A methionine on one helix of the target, an HTH cro/C1-type domain-containing protein from Echinicola, lay in a nonpolar patch where the first and second heavy-chain loops of an antibody Fv converged. Every structure and outcome described here came from computational prediction, and none from an assay.

Target sequence: MEKEEFDIIKIKLSLIVYNCLYSNKLLFRTDRDLAVHNESSLASELGVRKATVTDLLYCKSLPSTKTIFLILNAFKISFSDFAKMFDKINDKEAIDHIKNISHKMDVLKNL

Starting Fv: VH: QVQLVQSGAEVKKPGSSVKVSCKASGYSILMYPMHWVRQAPGQGLEWMGWIYLLKRKTQYNEKFKGRVTITADKSTSTAYMELSSLRSEDTAVYYCAREEFALAYWGQGTTVTVSS VL: DIQMTQSPSSLSASVGDRVTITCKASQNINNALAWYQQKPGKAPKSLISSANYLQSGVPSRFSGSGSGTDFTLTISSLQPEDFATYFCQQNLELPLTFGQGTKVEIK

The two are predicted to dock like this:
């Protein structure tokens, strides 16, 4: 198994999770009952520590199949929709995500 | 290459409706909110609303509530904005835009002219 | 709604000048402020997000500053291609709102 292929998978998953958190944070401005809208509330929904979500977002680990399904359930995303998003992420988007990850994490805290 | 390609210019009579399309390529329209922004001639930018297709959520500027409908079709990768009960002050260029930090990707714009 | 007020509404400057445009929000928007450049007949182009985060491909002569209610876009050395209208925009709350624009003209 090639190390670069697993790195790309981590990056694509991180990008999808980030975008879901970002979009949910925008929704949270007007829907204060939205359960999952930041790292902490995602961690609570998954039943994990906040650091586990942070590590996922920083591409530090490849999550298990179980964790991926828990994430999809937390965001109420069908597997079909996840696959469409995942397959459409190109290398440039993946590189840009990693390049910007620190800023993206700051945006999640402040927005 | 992310591209947003909009439908062509339209001339409409007052009281009619217009539906502008925005075809997205180079990414999944599920991943990013799509916004609609208009600009009347010589004027600033006015946010009309947004759709987050993954969650099937739409939100509209209250100024347009009741007249604007934003939809999208994931199978064709196309977003739509329909504005009804057109008035002469609705004459503007209508843009779709994808959000990432800011509105980073814009369609080319669709000129809608409302005149009798 | 959060009102965004830009000043000046227009300015004339020479190539090489330092240009400063201000944007004031009617309430605290933290750093949720973006800047756009628009040339005639074109869609806006994103320059800056989060008050000071320069977008990819934007020349380093562009910079943003401020937080809370008062924000500034600075062009350190104006170039002929910077001849455009500039807008600020808040994205803390819906509806998203824009400043009325600042037209930068060459003398």
């Amino acid at each position: 198994m090639e190390k670069e292929e697993f790195d790309i998978i981590k990056i694509k998953l991180s990008l999808i999770v980030y975008n879901c958190l970002y979009s949910n944070k925008l929704l949270f401005r007007t829907d204060r009952d939205l359960a999952v809208h930041n790292e902490s509330s995602l961690a609570s929904e998954l039943g994990v520590r906040k650091a586990t979500v942070t590590d996922l977002l920083y591409c530090k680990s490849l999550p298990s199949t179980k964790t991926i399904f828990l994430i999809l359930n937390a965001f109420k995303i069908s597997f079909s929709d996840f696959a469409k998003m995942f397959d459409k992420i190109n290398d440039k988007e993946a590189i840009d995500h990693i390049k910007n990850i620190s800023h993206k994490m700051d945006v999640l805290k402040n927005l | 290459q992310v591209q947003l390609v909009q439908s062509g210019a339209e001339v409409k009579k007052p009281g009619s409706s217009v539906k502008v399309s925005c075809k997205a390529s180079g990414y999944s329209i599920l991943m990013y909110p799509m916004h609609w922004v208009r600009q009347a001639p010589g004027q600033g930018l006015e946010w009309m609303g947004w759709i987050y297709l993954l969650k099937r959520k739409t939100q509209y500027n209250e100024k347009f509530k009741g007249r604007v409908t934003i939809t999208a079709d994931k199978s064709t990768s196309t977003a739509y904005m329909e504005l009804s009960s057109l008035r002469s002050e609705d004459t503007a260029v209508y843009y779709c835009a994808r959000e990432e930090f800011a509105l980073a990707y814009w369609g080319q714009g669709t000129t809608v002219t409302v005149s009798s | 709604d959060i009102q965004m007020t830009q000043s000046p509404s227009s300015l004339s400057a020479s190539v090489g000048d330092r240009v400063t445009i201000t944007c004031k929000a009617s309430q605290n928007i933290n750093n949720a402020l973006a800047w756009y450049q628009q040339k005639p007949g074109k869609a806006p182009k994103s320059l800056i997000s989060s008050a000071n985060y320069l977008q990819s491909g934007v020349p380093s002569r562009f910079s943003g500053s401020g937080s809370g209610t008062d924000f500034t876009l600075t062009i350190s050395s104006l170039q002929p291609e910077d001849f455009a209208t500039y807008f600020c925009q808040q994205n803390l709350e819906l509806p998203l709102t824009f400043g009325q624009g600042t037209k930068v003209e060459i003398k």

Numbering is sequential along each chain. Antibody residues are marked VH or VL, and residues without that mark belong to the target.

The methionine, Met85, was surrounded by VH Ser28, VH Leu30, VH Met31 and VH Leu54. Elsewhere, CDR-H2 rested against Ser23, Leu26 and Leu27, CDR-H3 reached Tyr22, Glu93 and the helix bearing His103, and VL formed hydrogen bonds with Arg29, Asn100 and His103. Each mutant was built from and compared with the incumbent, the best design up to that point.

## Mutant 1: VH 33 and 55

VH P33A + K55Y left predicted affinity about the same. VH Lys55 had hydrogen-bonded to the backbone of Phe75. The tyrosine kept that bond, added one to Asn24 and lay against both residues. Meanwhile, VH Ala33 gave up the proline's faint contact with Ser23, and VH Ser28 parted from Lys88. Gains and losses may have cancelled, and the starting design remained the incumbent.

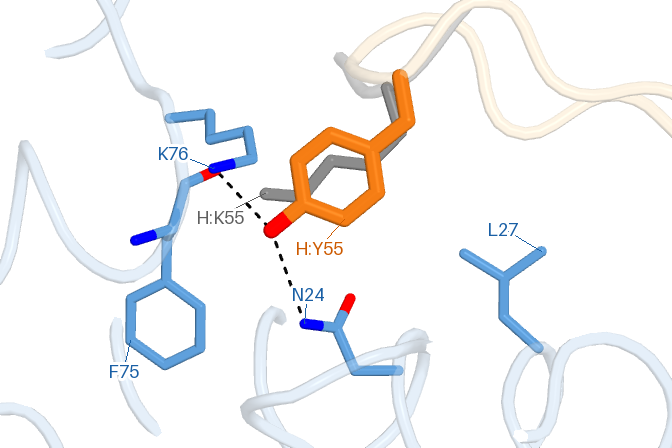
VH K55Y is shown near Asn24, Leu27, Phe75 and Lys76, with the old side chain gray, the new one orange and target residues blue. In every panel, a dashed line is a polar contact in that particular model; the description keeps to bonds found in a majority of the models.

## Mutant 2: VH 27

With VH Y27F, predicted affinity increased. The substitution removed only a hydroxyl from a CDR-H1 ring, which grazed Lys88 and Glu93 both before and after, so the contacts did not explain the gain. This mutant became the incumbent.

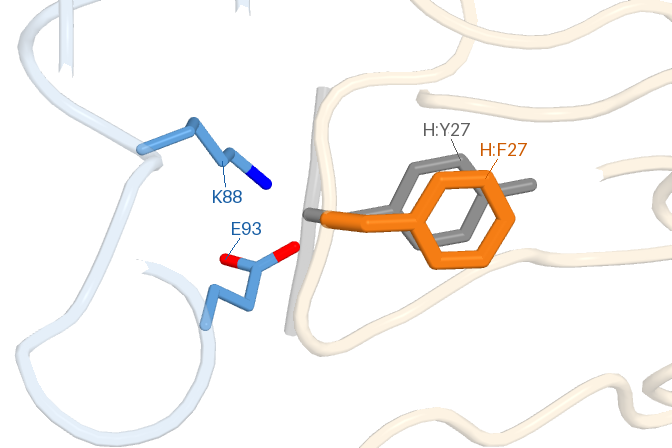
VH Y27F is shown beside target Lys88 and Glu93.

## Mutant 3: VH 27 and 101

VH F27Y + F101E scored below the incumbent and was dropped. In CDR-H3, VH Phe101 had spread across Asn100, His103, Lys104 and Val107. Glutamate stayed against His103 and Val107, hydrogen-bonded to His103 and reached Tyr22 through its backbone. Partly burying a carboxylate may have cost more than those bonds returned, but the mutant also undid the favorable change at VH 27, which could account for the decline.

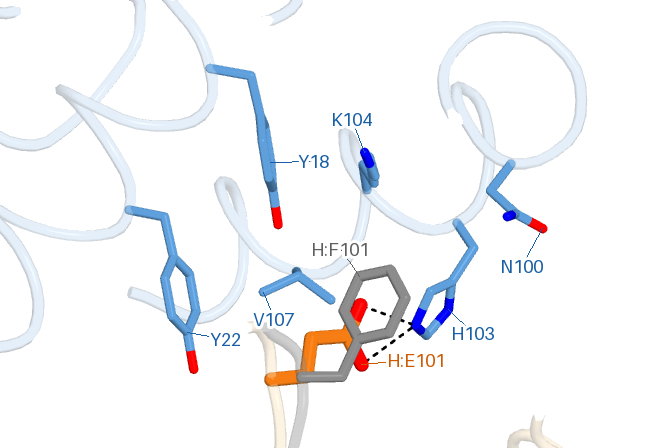
VH F101E is shown among target Tyr22, Asn100, His103, Lys104 and Val107.

## Mutant 4: VH 27 and VL 53

VH F27Q + VL Y53E was predicted to impair binding severely. VL Tyr53, in CDR-L2, had hydrogen-bonded to Asn100 and leaned on His103, while VH Phe27 had only skimmed the target. With both rings replaced by flexible polar side chains, the Fv could not be placed reliably. There were no trustworthy new contacts to interpret, and the incumbent stayed.

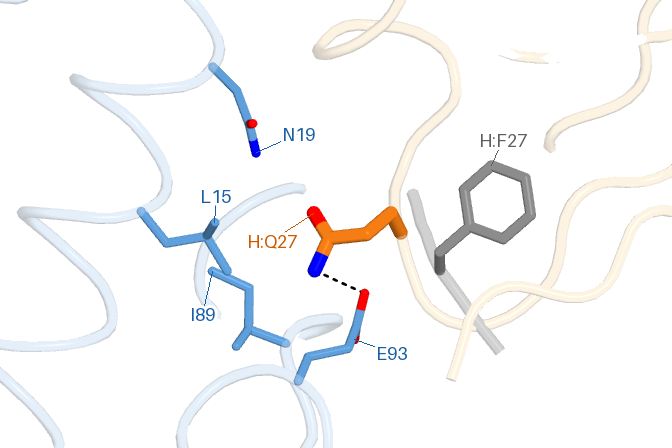
VH F27Q is shown with target Leu15, Asn19, Ile89 and Glu93.

## Mutant 5: VH 27 and 100, VL 91 and 93

The modelled interaction got weaker with VH F27Y + VH E100D + VL N91T + VL E93K. VH Glu100 had formed a salt bridge with Lys104, which the shorter aspartate did not retain. In CDR-L3, VL Thr91 lost the asparagine's backbone hydrogen bond to Arg29, and VL Lys93 brushed that arginine as the glutamate had, now with a like charge. Any of these changes, or the return of VH Tyr27, might have contributed. The mutant was discarded.

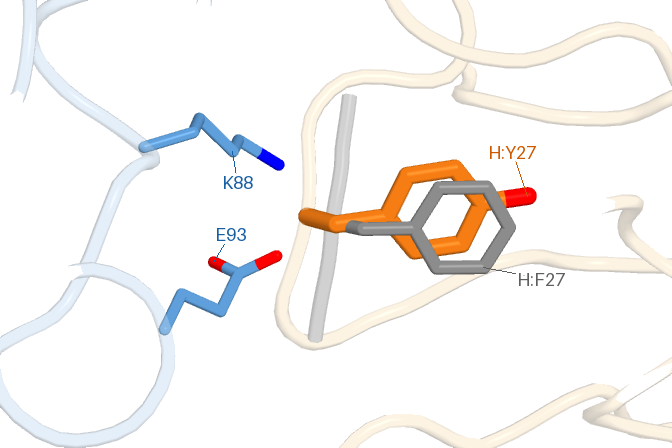
VH F27Y is shown next to target Lys88 and Glu93.

## Mutant 6: VH 99 and 101

VH E99D + F101G scored above the incumbent and replaced it. VH Asp99 lay against Tyr22 and hydrogen-bonded to it, as the glutamate had. VH Gly101 surrendered the phenylalanine's packing along the His103 helix and made a backbone hydrogen bond to Tyr22. VH Pro33 settled against Tyr22 and Ser23, and the backbone of VH Met31 bonded to Asn19.

The bond from VH Lys55 to Phe75 and the salt bridge from VH Glu100 to Lys104 disappeared, as did a potentially repulsive approach of VH Lys74 to Lys84. A less bulky CDR-H3 may have let the Fv sit closer to the Tyr22 helix, although neither substitution was tested alone.

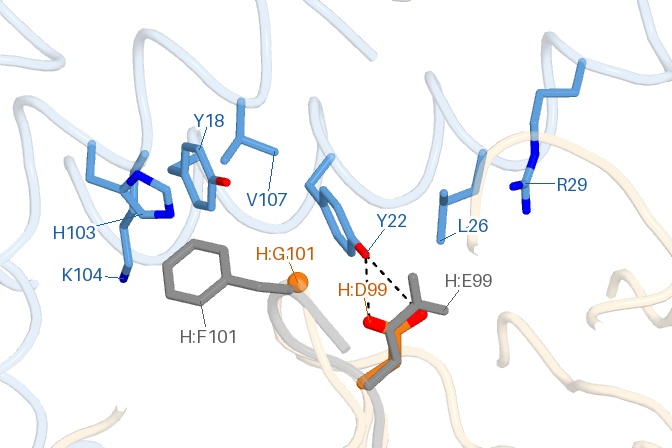
VH E99D + F101G is shown with target Tyr22, Leu26, Arg29, His103 and Val107.

## Mutant 7: VH 28

VH S28D scored level with the incumbent and was not kept. The serine had rested on Met85 and Lys88. Aspartate stayed by Lys88 but exchanged the Met85 contact for a salt bridge with Lys84. Surface ion pairs compete with water and often yield little, which may have been the case here.

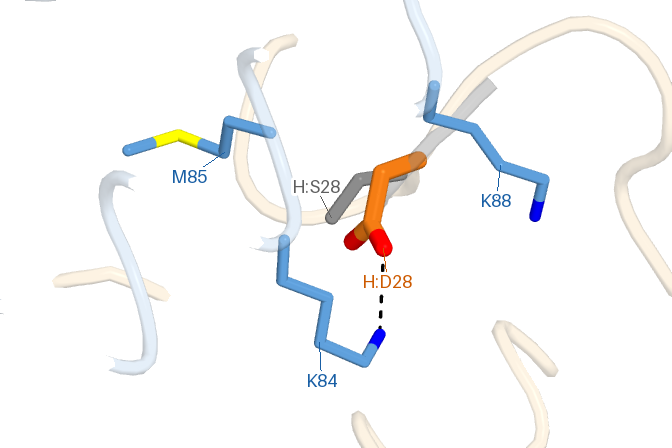
VH S28D is shown beside target Lys84, Met85 and Lys88.

## Mutant 8: VH 27 and 100

Predicted affinity decreased with VH F27Y + E100L. VH Glu100 had been close to the like-charged Glu93, whereas leucine nestled against Tyr18, Asn19 and Tyr22. However, VH Pro33 lost its packing with Tyr22 and Ser23, VH Tyr52 lost a hydrogen bond to Asn24, and VH Lys74 again approached Lys84. The leucine may have gained contacts at its neighbors' expense, though its effect could not be separated from the reversal at VH 27. The incumbent stood.

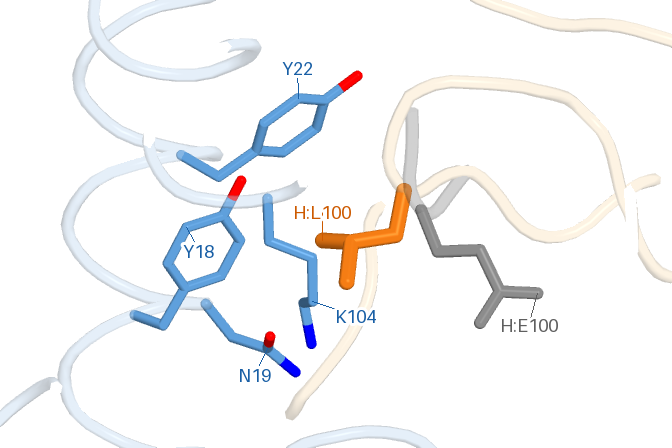
VH E100L is shown among target Tyr18, Asn19, Tyr22 and Lys104.

## Mutant 9: VH 56

VH R56G made no appreciable difference to predicted binding and was set aside. Neither arginine nor glycine at this CDR-H2 position engaged the target consistently. The backbone hydrogen bond from VL Leu92 to Arg29 vanished without evident cost.

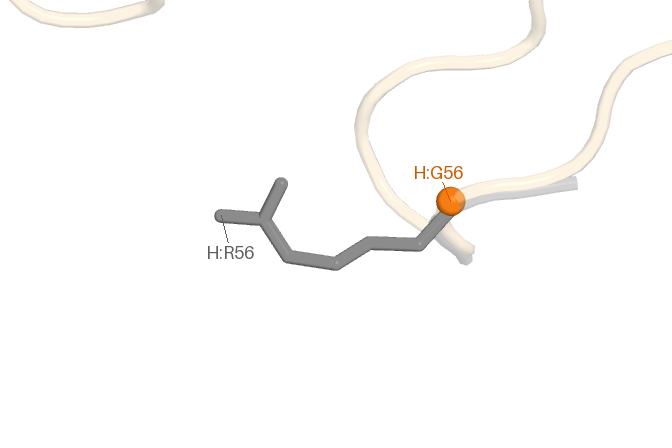
VH R56G is shown with no target residue near enough to draw.

## Mutant 10: VH 52 and VL 91

After VH Y52Q + VL N91S, the modelled interaction was about as strong as before. VH Tyr52 had contacted Ser23 and Asn24, hydrogen-bonding to the latter, while glutamine lay against Ser23 and Leu27. VL Ser91 merely grazed Arg29, without the former backbone bond. VH Pro33 drew away from Tyr22 and Ser23, and VH Lys55 took over from VH Trp50 at Leu27. This region seemed able to redistribute its packing, and the incumbent was retained.

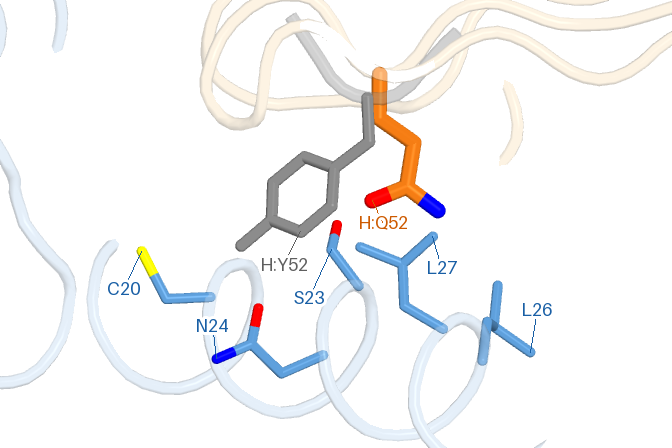
VH Y52Q is shown with target Cys20, Ser23, Asn24, Leu26 and Leu27.

## Mutant 11: VH 56 and VL 93

VH R56G + VL E93S was predicted neither to improve nor to impair binding. VH 56 still had no lasting contact, and VL Ser93 touched Arg29 as lightly as the glutamate had. The bond from VL Leu92 to Arg29 was lost again, suggesting that it was dispensable. Neither substitution was carried forward.

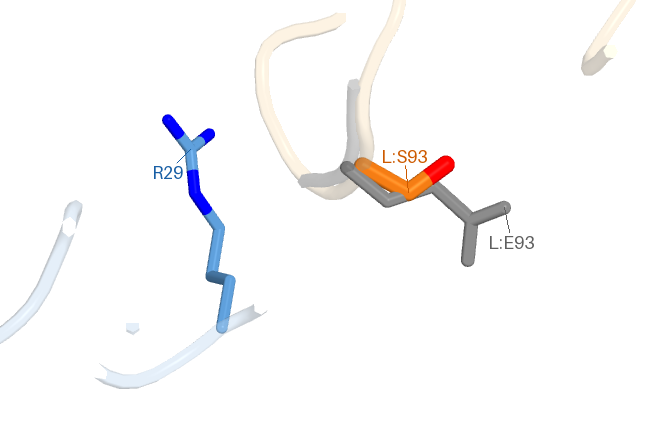
VL E93S is shown next to target Arg29.

## Mutant 12: VH 33, 52, 55 and 101

VH P33T + Y52Q + K55L + G101R scored far below the incumbent and was rejected. The Fv adopted a different pose. VH Pro33 had fitted against Tyr22, Ser23 and Leu26, but threonine scarcely reached Tyr22. VH Gln52 hydrogen-bonded to Ser23 instead of Asn24, and VH Leu55 met Asn19, Cys20 and Met85, replacing the lysine's loose contacts around Asn24 and Leu27.

VH Arg101 paired with Asp106 and touched Val107, but lacked the glycine's backbone bond to Tyr22. The new contacts apparently could not make up for a loosened hold around that tyrosine, though no single substitution could be blamed.

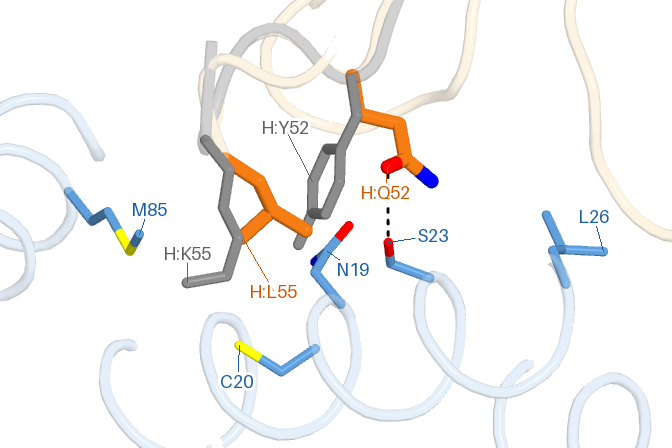
VH Y52Q + K55L is shown with target Asn19, Cys20, Ser23, Leu26 and Met85, with the old binder superimposed on the new pose.

## Mutant 13: VH 27, 28, 33 and 100

VH F27Y + S28D + P33I + E100D was predicted to improve binding and became the incumbent. VH Ile33 kept the proline's contacts with Ser23 and Leu26, though not Tyr22. VH Asp100 had no stable target contact, ending the glutamate's proximity to Glu93. VH Asp28 retained Met85 but not Lys88, and VH Tyr27 remained marginal. VH Lys55 came to rest on Leu27, while VH Tyr32 lost a hydrogen bond to Glu93.

A branched nonpolar side chain beside Leu26 and relief of charge repulsion were plausible causes, but neither was isolated. Context probably mattered too: VH E100D had removed a salt bridge in mutant 5, whereas here that bridge was already gone.

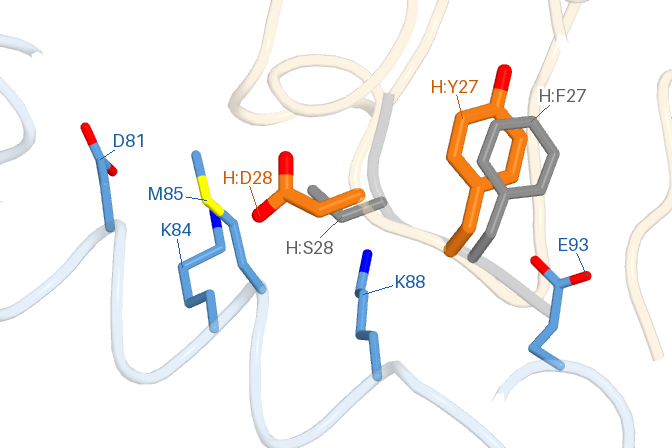
VH F27Y + S28D is shown with target Asp81, Lys84, Met85, Lys88 and Glu93.

## Mutant 14: VH 28 and 105, VL 93 and 94

VH D28K + VH Y105P + VL E93Y + VL L94Y weakened the modelled interaction and was not adopted. VH Lys28 extended the packing from Met85 to Lys84 and Lys88, putting a positive charge among lysines. VL Tyr94 lay against Arg29 and Thr30 and bonded to the Leu26 backbone, where leucine had only brushed Arg29. VH Pro105 and VL Tyr93 lost faint contacts with Glu93 and Arg29, respectively.

The backbone bonds from VH Gly101 to Tyr22 and from VL Leu92 to Arg29 also broke. Proline may have distorted CDR-H3, or the added bulk may have displaced neighboring loops.

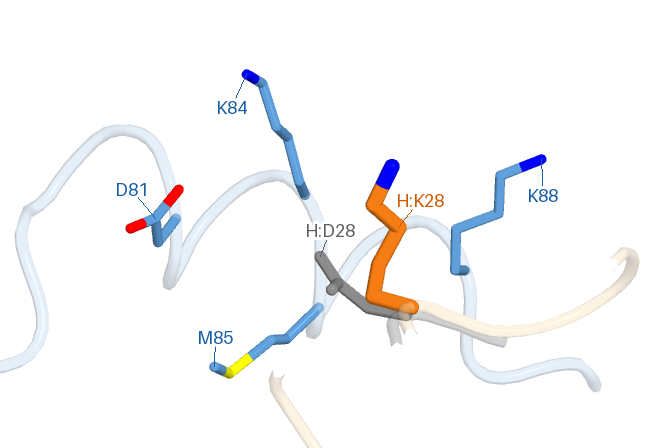
VH D28K is shown among target Asp81, Lys84, Met85 and Lys88.

## Mutant 15: VH 28 and VL 53

Predicted affinity held steady with VH D28S + VL Y53H, so the incumbent stayed. Serine touched Met85 as aspartate had. VL His53 preserved the hydrogen bond to Asn100 and the contact with His103, suggesting that a smaller polar ring could serve, even without packing against Asn100. VH Tyr105 gained a bond to Glu93, and VH Met31 lost touch with Ile89.

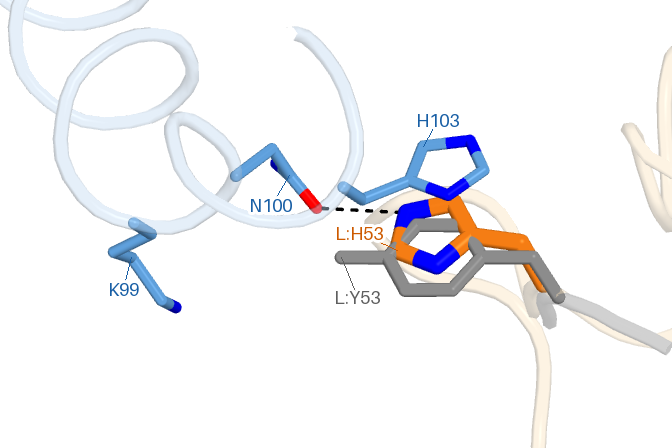
VL Y53H is shown beside target Lys99, Asn100 and His103.

## Mutant 16: VH 28 and 99

VH D28F + D99E scored on a par with the incumbent and did not displace it. VH Phe28 covered Asp81 and Lys84 as well as Met85, and VH Glu99 kept its hold on Tyr22 while reaching Leu26. VH Lys57 gained a salt bridge with Asp31, and VH Tyr105 a hydrogen bond to Glu93. The contacts did not reveal why these additions brought no benefit.

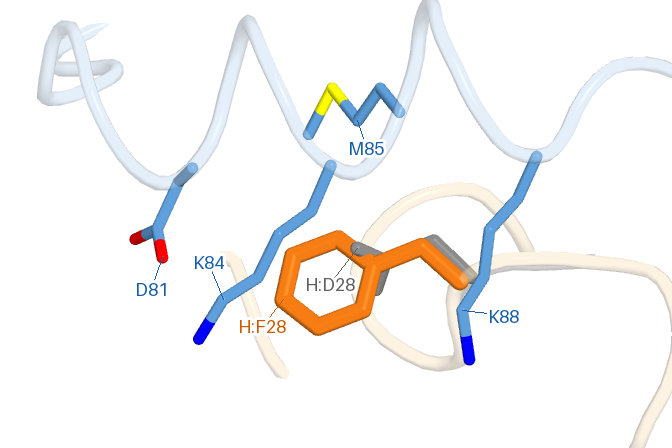
VH D28F is shown with target Asp81, Lys84, Met85 and Lys88.

## The final design and the target's preferences

The best design was mutant 13, which scored far above the start and had a confidently predicted interface. It carried VH S28D + P33I + E99D + E100D + F101G, with VH Tyr27 restored and VL unchanged.

Final Fv: VH: QVQLVQSGAEVKKPGSSVKVSCKASGYDILMYIMHWVRQAPGQGLEWMGWIYLLKRKTQYNEKFKGRVTITADKSTSTAYMELSSLRSEDTAVYYCARDDGALAYWGQGTTVTVSS VL: DIQMTQSPSSLSASVGDRVTITCKASQNINNALAWYQQKPGKAPKSLISSANYLQSGVPSRFSGSGSGTDFTLTISSLQPEDFATYFCQQNLELPLTFGQGTKVEIK

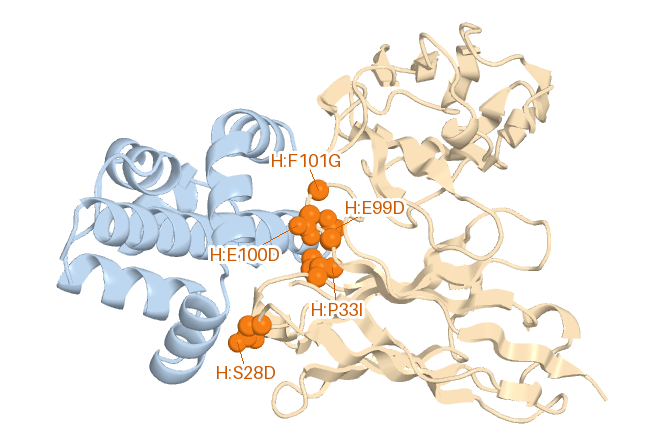
The whole final complex is shown with the target pale blue, the Fv pale orange and side chains that differ from the start as orange spheres.

The predictions favored a close fit around Tyr22, with an acidic hydrogen-bond partner at VH 99 and a backbone bond from glycine at VH 101. They also favored nonpolar proline or isoleucine at VH 33, facing Ser23 and Leu26, and a polar ring at VL 53, tyrosine or histidine, facing Asn100 and His103.

Nonpolar VH Leu30, VH Met31 and VH Leu54 covered the patch around Met85 and Ile77, and VH Trp50 and VH Tyr52 met Leu27. VH Lys74 and VH Arg98 supplied positive partners for Asp81 and Glu93. Of these positions only VH 52 was varied, so the case for the others rested on modelled contacts alone. VH 28 and VH 56 tolerated quite different side chains.

The predictions argued against removing the rings at VH 27 and VL 53 together. They also disfavored the combinations that put a charge at VH 101, leucine at VH 100 or proline at VH 105. Extra contacts were a poor guide to predicted affinity, especially when they came at the expense of the fit around Tyr22.